# Side-chain swaps in a nanobody against a NIPSNAP family protein

The surface that this nanobody covered on its target, a NIPSNAP family protein from Bryobacterales, consisted of a helical stretch, the loop following it and several neighbouring strands. It was rich in arginine and lysine, with aromatic and small aliphatic side chains among them. All structures and binding effects described here were computed, and none was tested by experiment.

Target sequence: MLKKLLLASLLMTTMTFAADTRIYELRTYRTLDGRLDALMTRFRDHTLRLFEKHGMENLGYWVPEDQPNTLIYLLGHKSKEAGMKSWADFQKDTDWVKARTASEVSGKIVEKVDRVWLSPTDFSKMK

Starting nanobody: EVQLVESGGGLVQAGGSLRLSCAASGFTISDAISTWYRQAPGKEREWVAAILPGGDTVYADSVKGRFTISRDNSKNTVYLQMNSLKPEDTAVYYCNVYEIEDDESGDDYWGQGTQVTVSS

Computed backbone of the complex, before any changes:
């Protein structure tokens, strides 16, 4: 009886540590008409590097086959709390401010952003 | 309604100084990134300087050491002090205010611009 309680407690602790390995963030950017190329240029030349600088892992970037003006991407974070701090630090980075202001000399790029925080399942290859 | 009104432009000799002002209404500039852009005839618009809510500043290489961006929160106004002006600084100068959002979807607002002309 005591061994089963200690094993269950250790198992819960182990599962808790395993569950904290990585959190994912799926972001969908909708651009204004004609502005997707400017967005992709900013990401290619600046944003991906600045995400890594602030501890956000670049995992994948896609354009939908049937949705114009749309960029979808996946980031990895150590935790949701760490990810929220990374975004706050990123928004205050003067290198980011320079890149954004330069990219928007011809007007606003991003109209809307949808964000989903994701926990991996045990059947995903990505953990 | 957010409004940005630039002032302080004009004609000045090379080596001279001007101070541009951008007075905001309908918005609290201490919560935003304020940016000066400029556009010379026949050229693409370029950014010049920006100031963040915490007071950190960033400058384009072409103006570093000559221009200073600052903010007076009590007047809800952003300034661009331009020293050692060169003919190459001749442009329409635009004020921009950007709301910071953690998801990059913030709105921005533009003034109508003020002309700066630097004679040689």
């Amino acid at each position: 009886m005591l061994k089963k309680l200690l094993l269950a407690s250790l198992l819960m602790t182990t599962m808790t540590f395993a569950a904290d390995t990585r959190i994912y963030e799926l972001r969908t950017y909708r651009t204004l008409d004609g502005r997707l190329d400017a967005l992709m240029t900013r990401f290619r030349d600046h944003t991906l590097r600045l995400f890594e600088k602030h501890g956000m892992e670049n995992l994948g970037y896609w354009v939908p086959e049937d949705q114009p003006n749309t960029l979808i991407y996946l980031l990895g974070h150590k935790s949701k709390e760490a990810g929220m701090k990374s975004w706050a630090d990123f928004q205050k980075d003067t290198d980011w401010v320079k890149a954004r202001t330069a990219s928007e000399v011809s007007g606003k790029i991003v109209e809307k952003v949808d964000r989903v925080w994701l926990s991996p399942t045990d059947f995903s290859k990505m953990k | 309604e957010v409004q940005l009104v630039e002032s302080g432009g004009g004609l000045v000799q090379a080596g001279g100084s001007l101070r541009l002002s951008c007075a905001a209404s309908g918005f609290t500039i201490s919560d935003a990134i304020s940016t000066w852009y400029r556009q010379a005839p026949g050229k693409e618009r370029e950014w010049v300087a920006a100031i963040l809510p915490g007071g950190d500043t960033v400058y384009a290489d072409s103006v570093k050491g000559r221009f200073t961006i600052s903010r007076d929160n009590s007047k809800n106004t952003v300034y661009l002090q331009m020293n050692s002006l060169k003919p190459e600084d001749t442009a329409v100068y635009y004020c921009n205010v950007y709301e910071i959002e953690d998801d990059e979807s913030g709105d921005d607002y533009w003034g109508q611009g003020t002309q700066v002309t630097v004679s040689s």

Residues are numbered sequentially along each chain, without an antibody numbering scheme. The nanobody's CDR1, CDR2 and framework residues Y37, R45 and W47 lay against the target between K92 and V105, while its acidic CDR3 reached target R27, Y29 and R115 on the strands. Each variant was made from and compared with the working design, meaning the best one so far.

Variant 1. T35Q lengthened a CDR1 threonine that rested against target T101, and G106E put an acid in place of a CDR3 glycine that grazed target K108. Predicted binding was reduced, and the starting nanobody remained the working design. No reliable model of the complex emerged, so the new contacts were unknown. Glutamine may have crowded the helix, or the loop may have had trouble accommodating another acid.

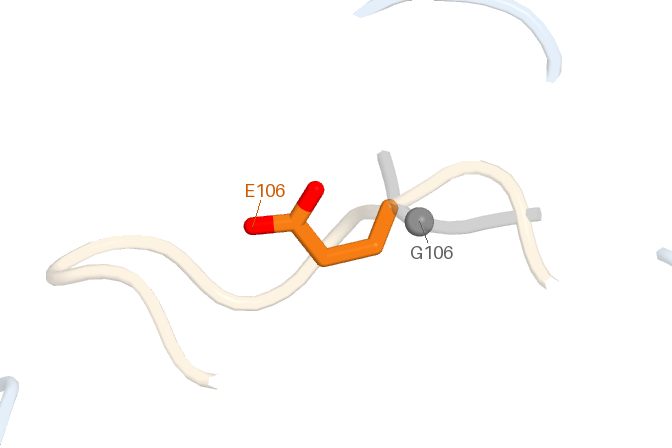
G106E is shown with the old residue in gray and the new in orange; target residues are blue in close-ups, but none is near enough to appear here. Throughout, dashed lines are the polar contacts of just the one model drawn; the text follows the consensus of the predictions, so the two can differ.

Variant 2. E101D and D102S changed adjacent CDR3 acids, the first hydrogen-bonded through its backbone to target Q91 and the second salt-bridged to target R115. The pair was expected to hurt binding and was dropped. The nanobody could not be placed with confidence. Serine has no charge to offer an arginine, so loss of the salt bridge was a plausible cause.

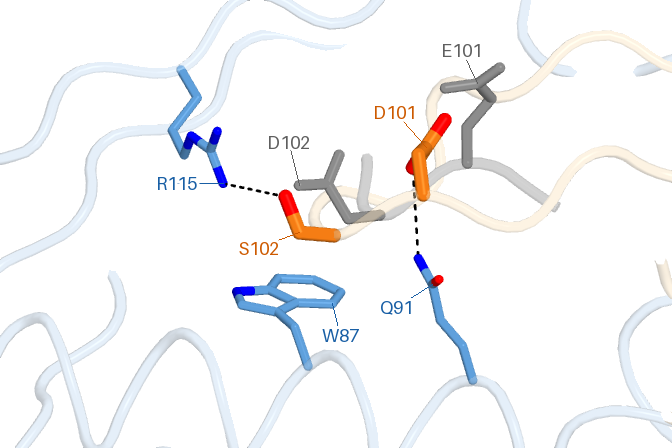
D102S and E101D are shown with target W87, Q91 and R115.

Variant 3. D102E lengthened the acid paired with target R115, while G106S added a small polar side chain at the edge of target K108. The modelled interface improved greatly, and both swaps entered the working design. Binder E102 kept the salt bridge, lay against target W87 and took over from binder D103 a backbone hydrogen bond to target R27. Binder S106 only brushed target R100 and K108. Elsewhere, target T101 gained a hydrogen bond from binder W47 and contact with binder Y98, and binder E104 formed a backbone hydrogen bond to target R100. Glutamate's extra methylene probably let it reach both the arginine and the tryptophan, although the serine may have shared in the gain.

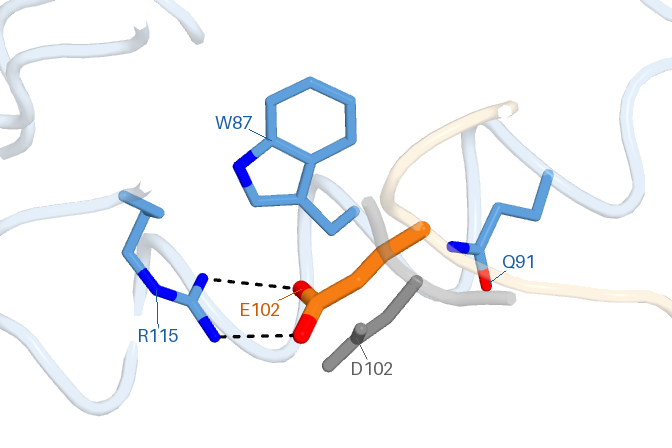
D102E is shown beside target W87, Q91 and R115.

Variant 4. Y98F removed the hydroxyl from a CDR3 tyrosine lying against target R100 and T101. S106M placed a long, nonpolar side chain where serine had skimmed target R100 and K108. Predicted binding was much weaker, and neither swap was kept. Without a dependable pose, the contacts could not show whether the missing hydroxyl or the methionine in charged surroundings mattered more.

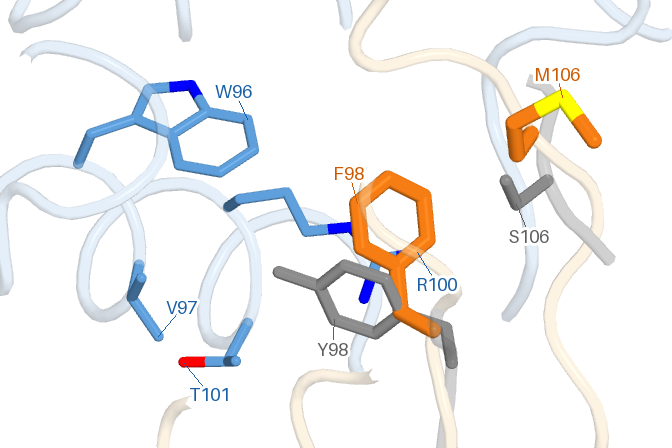
Y98F and S106M are shown with target W96, V97, R100 and T101.

Variant 5. L52V shortened a CDR2 leucine that spanned target K92, T94 and V97, and D103T neutralized a CDR3 acid resting on target V113. These swaps were predicted to destabilize the complex severely and were discarded. Binder V52 reached only target V97, and binder T103 lay against target R115. Binder S106 gained a backbone hydrogen bond to target K108, but target T101 lost its hydrogen bond with binder W47 and its contact with binder Y98, and binder E104 came away from target W96. Valine seemed too short to cover the helix as leucine had, though either swap could have caused the more distant losses.

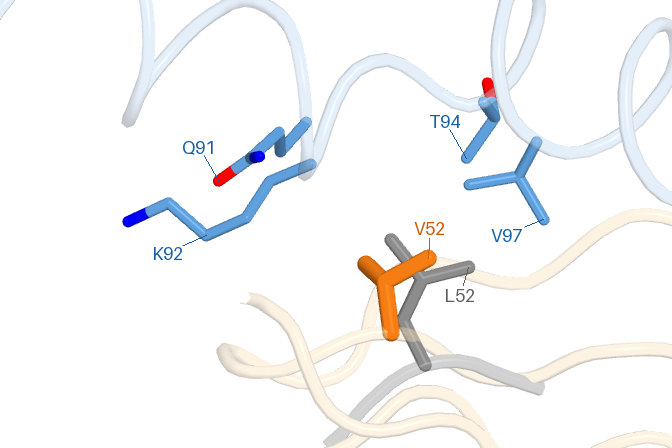
L52V is shown facing target Q91, K92, T94 and V97.

Variant 6. T35S removed a methyl group beside target T101. E102D restored the shorter acid where glutamate had engaged target R27, W87 and R115. Predicted binding was sharply reduced, so the working design stood. The model settled on no trustworthy arrangement. A need for glutamate's reach would agree with variant 3, but the starting nanobody had adopted a pose with aspartate, so the serine may also have contributed.

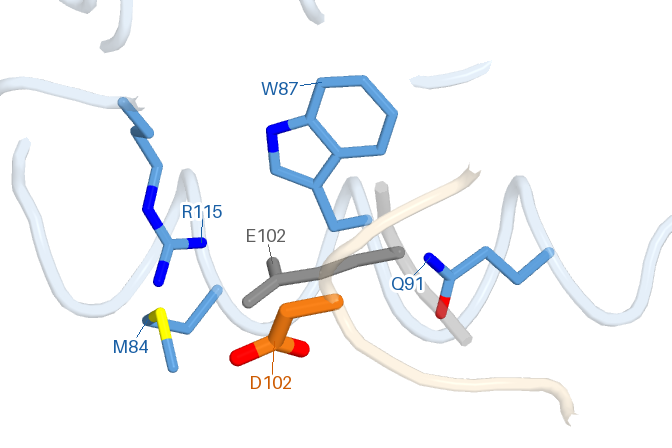
E102D is shown among target M84, W87, Q91 and R115.

Variant 7. Y98H put a smaller, more polar ring in place of the tyrosine on target R100 and T101, and D107E extended the acid that paired with target K108. The combination was expected to hurt considerably and was set aside. Its placement was too uncertain to reveal contacts. Histidine may have covered the helix less well, or the longer acid may have misaligned the salt bridge despite keeping its charge.

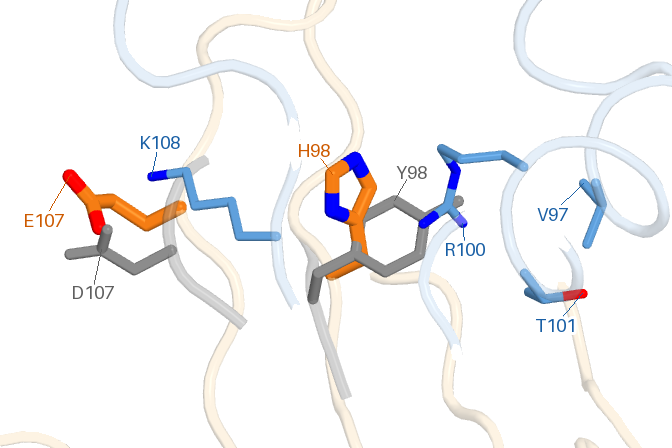
Y98H and D107E are shown with target V97, R100, T101 and K108.

Variant 8. T35I made the residue against target T101 larger and nonpolar, while D56G removed a CDR2 side chain that had only slight contact with target T94. The modelled interface deteriorated, and the swaps were not carried forward. Binder I35 still met target T101, and binder G56 had no consistent partner. Target T101 lost its hydrogen bond with binder W47 and its contact with binder Y98, while binder E104 lost its hydrogen bond to target Y29. Isoleucine may have nudged its neighbours off the helix, though a more flexible CDR2 could also have played a part.

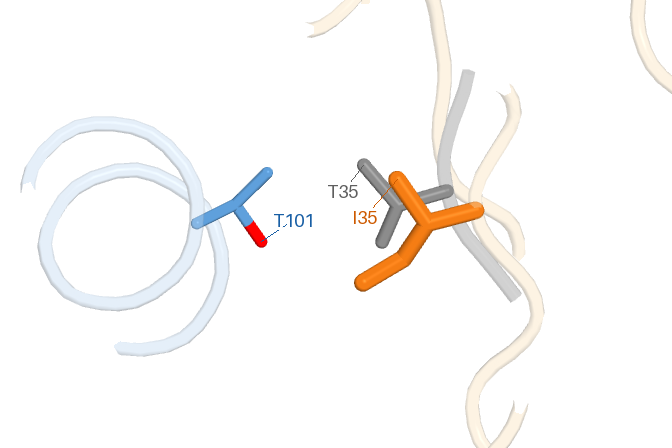
T35I is shown next to target T101.

Variant 9. A50S added a hydroxyl to a CDR2 residue just within reach of target V97, and S106Y introduced a large ring where serine lightly touched target R100 and K108. Predicted binding was far weaker, leaving the working design as it was. No credible pose was available to explain why. Tyrosine may have been too bulky for the loop, or the new serine may have lacked a hydrogen-bond partner beside the valine.

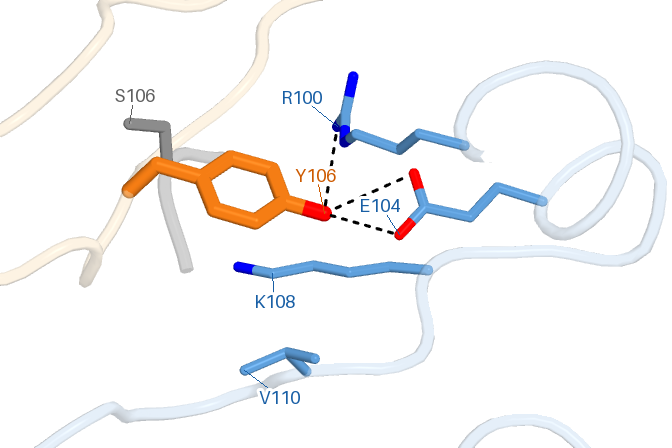
S106Y is shown with target R100, E104, K108 and V110.

Variant 10. E102P replaced the glutamate that contacted target R27, W87 and R115, and S106A took the hydroxyl from the serine near target R100 and K108. Together they were predicted to destabilize the complex greatly, and both were dropped. The binding geometry was unresolved. Proline was the likelier cause, since it removes the charge, restricts the backbone and has no amide hydrogen to donate, but the alanine was not tested alone.

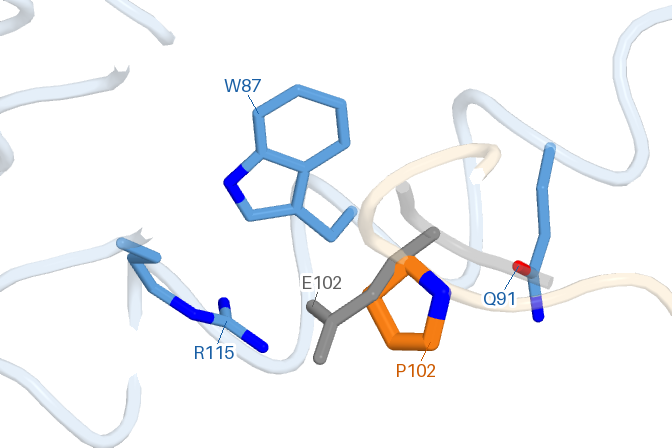
E102P is shown beside target W87, Q91 and R115.

Variant 11. In CDR2, A50G deleted a methyl group that grazed target V97, and L52I moved the branch point of the side chain covering target K92, T94 and V97. Predicted binding was greatly reduced, and the working design was retained. This variant could not be positioned reliably either. Isoleucine, like the valine of variant 5, branches close to the backbone, which hinted that leucine's shape suited this patch. Glycine may also have loosened CDR2.

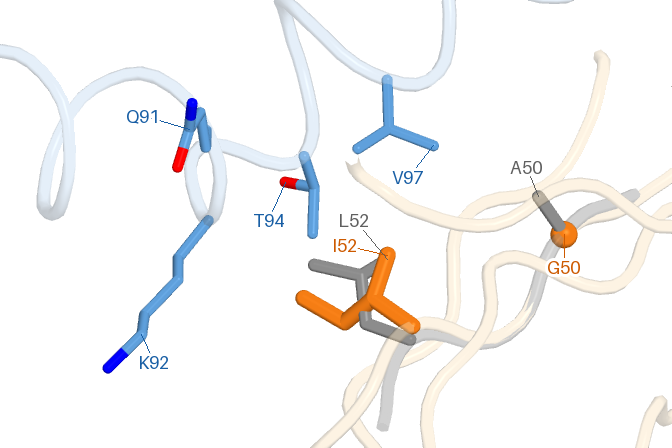
L52I and A50G are laid onto the earlier design's pose, with target Q91, K92, T94 and V97.

Variant 12. I33V trimmed a CDR1 residue resting on target V97, and E101D shortened the acid whose backbone bonded to target Q91. Predicted binding was stronger, and this became the working design. Binder V33 still touched target V97, while binder D101 kept the backbone bond and added a salt bridge to target R100. Binder E104 lost its backbone bond to that arginine but gained contact with target V110. The shorter acid probably held its charge in a better place for pairing. E101D had also appeared in variant 2, which cast suspicion on D102S there, although the surrounding sequences differed.

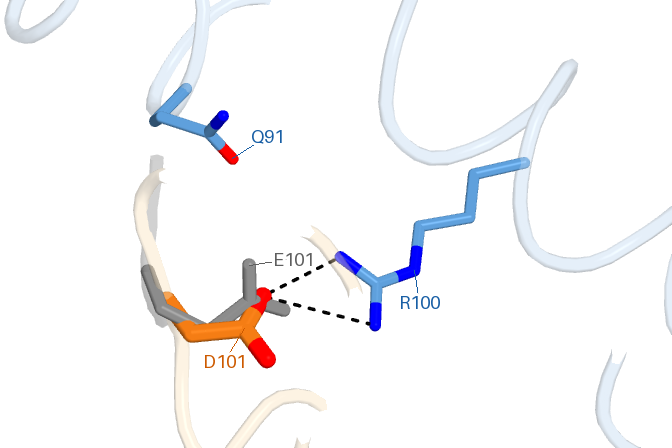
E101D is shown with target Q91 and R100.

Variant 13. I100L reshaped a CDR3 side chain lying on target Q91, and D108T removed a negative charge that sat near another, on target E104. The swaps were expected to help, and both were carried forward. Binder L100 reached target K92 as well as Q91, and binder T108 made light contact with target E104 and K108. Binder Y98 lost its contact with target T101. Relief of charge repulsion and broader packing by leucine were both reasonable explanations, and this variant could not separate them.

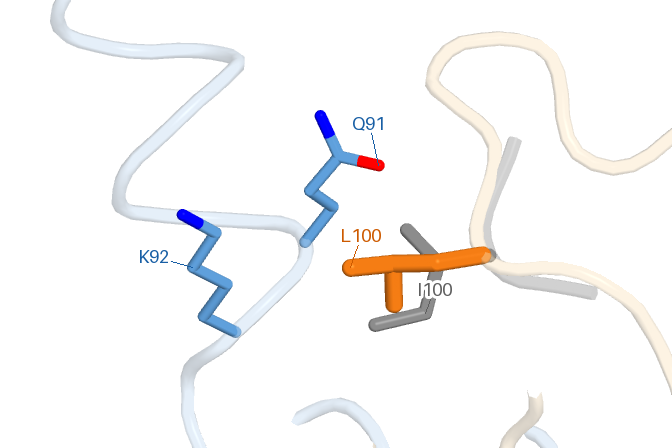
I100L is shown against target Q91 and K92.

Variant 14. Y98W enlarged the ring on target R100. E104Q neutralized a binder glutamate that hydrogen-bonded to target Y29, nestled against target Y29, W96 and V110, and by now formed a salt bridge with target R42. Predicted binding was weaker, so neither swap was adopted. Binder W98 touched target R100 and T101. Binder Q104 kept the contacts with target Y29 and W96 and exchanged V110 for R100, but had no salt bridge. Binder E102 gained a backbone bond to target Q91, while binder V33 and L100 parted from target V97 and K92, respectively. The lost charge pair was a likely cost, and tryptophan's bulk may have disturbed nearby packing.

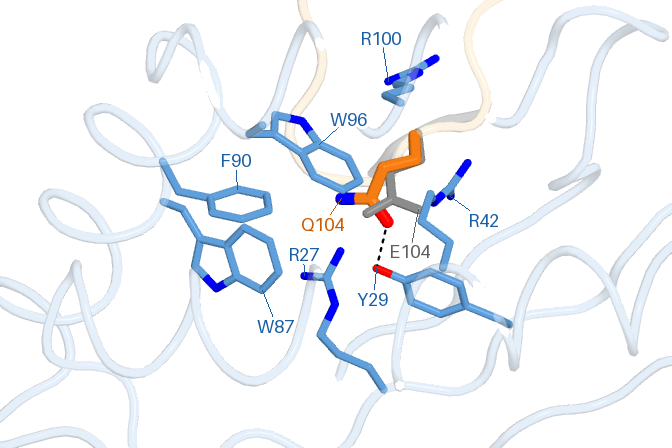
E104Q is shown among target residues including Y29, R42, W96 and R100.

Variant 15. V58F replaced a CDR2 valine seated on target T94 and K98, and S105F replaced a CDR3 serine with a backbone hydrogen bond to target K108. The modelled interface deteriorated markedly, and the variant was discarded. Binder F58 lay against target V97 and K98, while binder F105 met target E111 and K112 and no longer made the backbone bond. Nonpolar rings against largely charged residues were probably a poor exchange for the original contacts, though the loss could not be assigned to either swap.

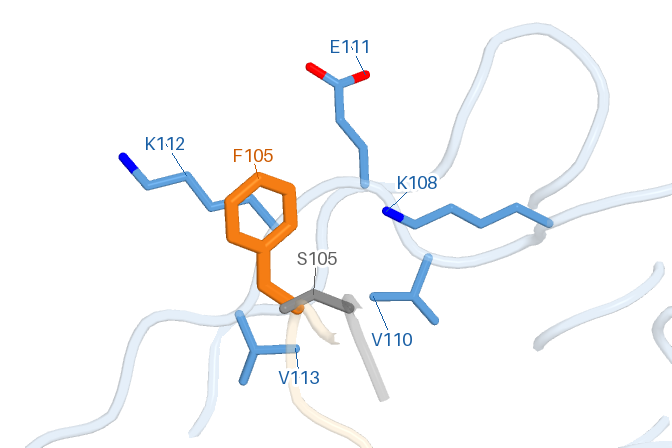
S105F is shown with target K108, V110, E111, K112 and V113.

The best design overall was variant 13, which carried I33V, I100L, E101D, D102E, G106S and D108T. Its complex was modelled with confidence, and its predicted binding was much stronger than that of the starting nanobody.

Final nanobody: EVQLVESGGGLVQAGGSLRLSCAASGFTISDAVSTWYRQAPGKEREWVAAILPGGDTVYADSVKGRFTISRDNSKNTVYLQMNSLKPEDTAVYYCNVYELDEDESSDTYWGQGTQVTVSS

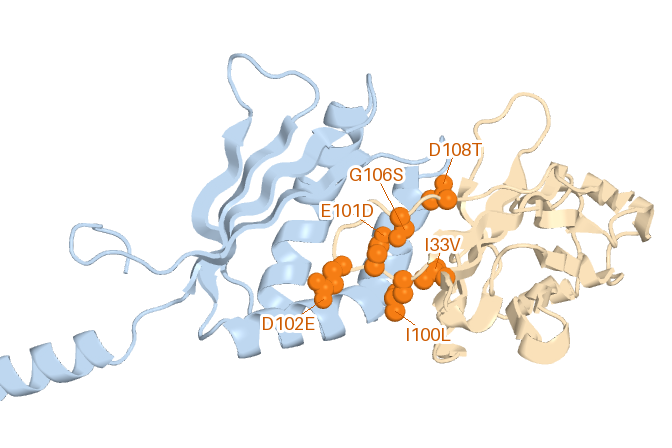
The whole final complex is shown with the target in pale blue, the binder in pale orange and the side chains that differ from the start as orange spheres.

Against this target, the predictions favored a CDR3 with acids placed to meet individual basic residues. Binder D101 paired with target R100, binder E102 with target R115, binder E104 with target R42, and binder D107 with target K108. Length appeared to matter as well as charge, with the shorter acid preferred at binder position 101 and the longer at 102. The favored design also had leucine at 100, small serines at 105 and 106, and a neutral residue at 108, where the target presented an acid of its own.

Along the helix, the predictions favored moderately sized aliphatic residues at binder positions 33, 52 and 58, with threonine at 35 and tyrosine at 98. Framework Y37, R45 and W47 supplied packing and hydrogen bonds around target T101 and V105 and were never varied. The changes to avoid were removing a salt-bridging acid, adding bulk at binder positions 58, 105 or 106, and replacing binder L52, T35 or Y98, even with close relatives. Because swaps always came in pairs, each of these single-position preferences remained an inference.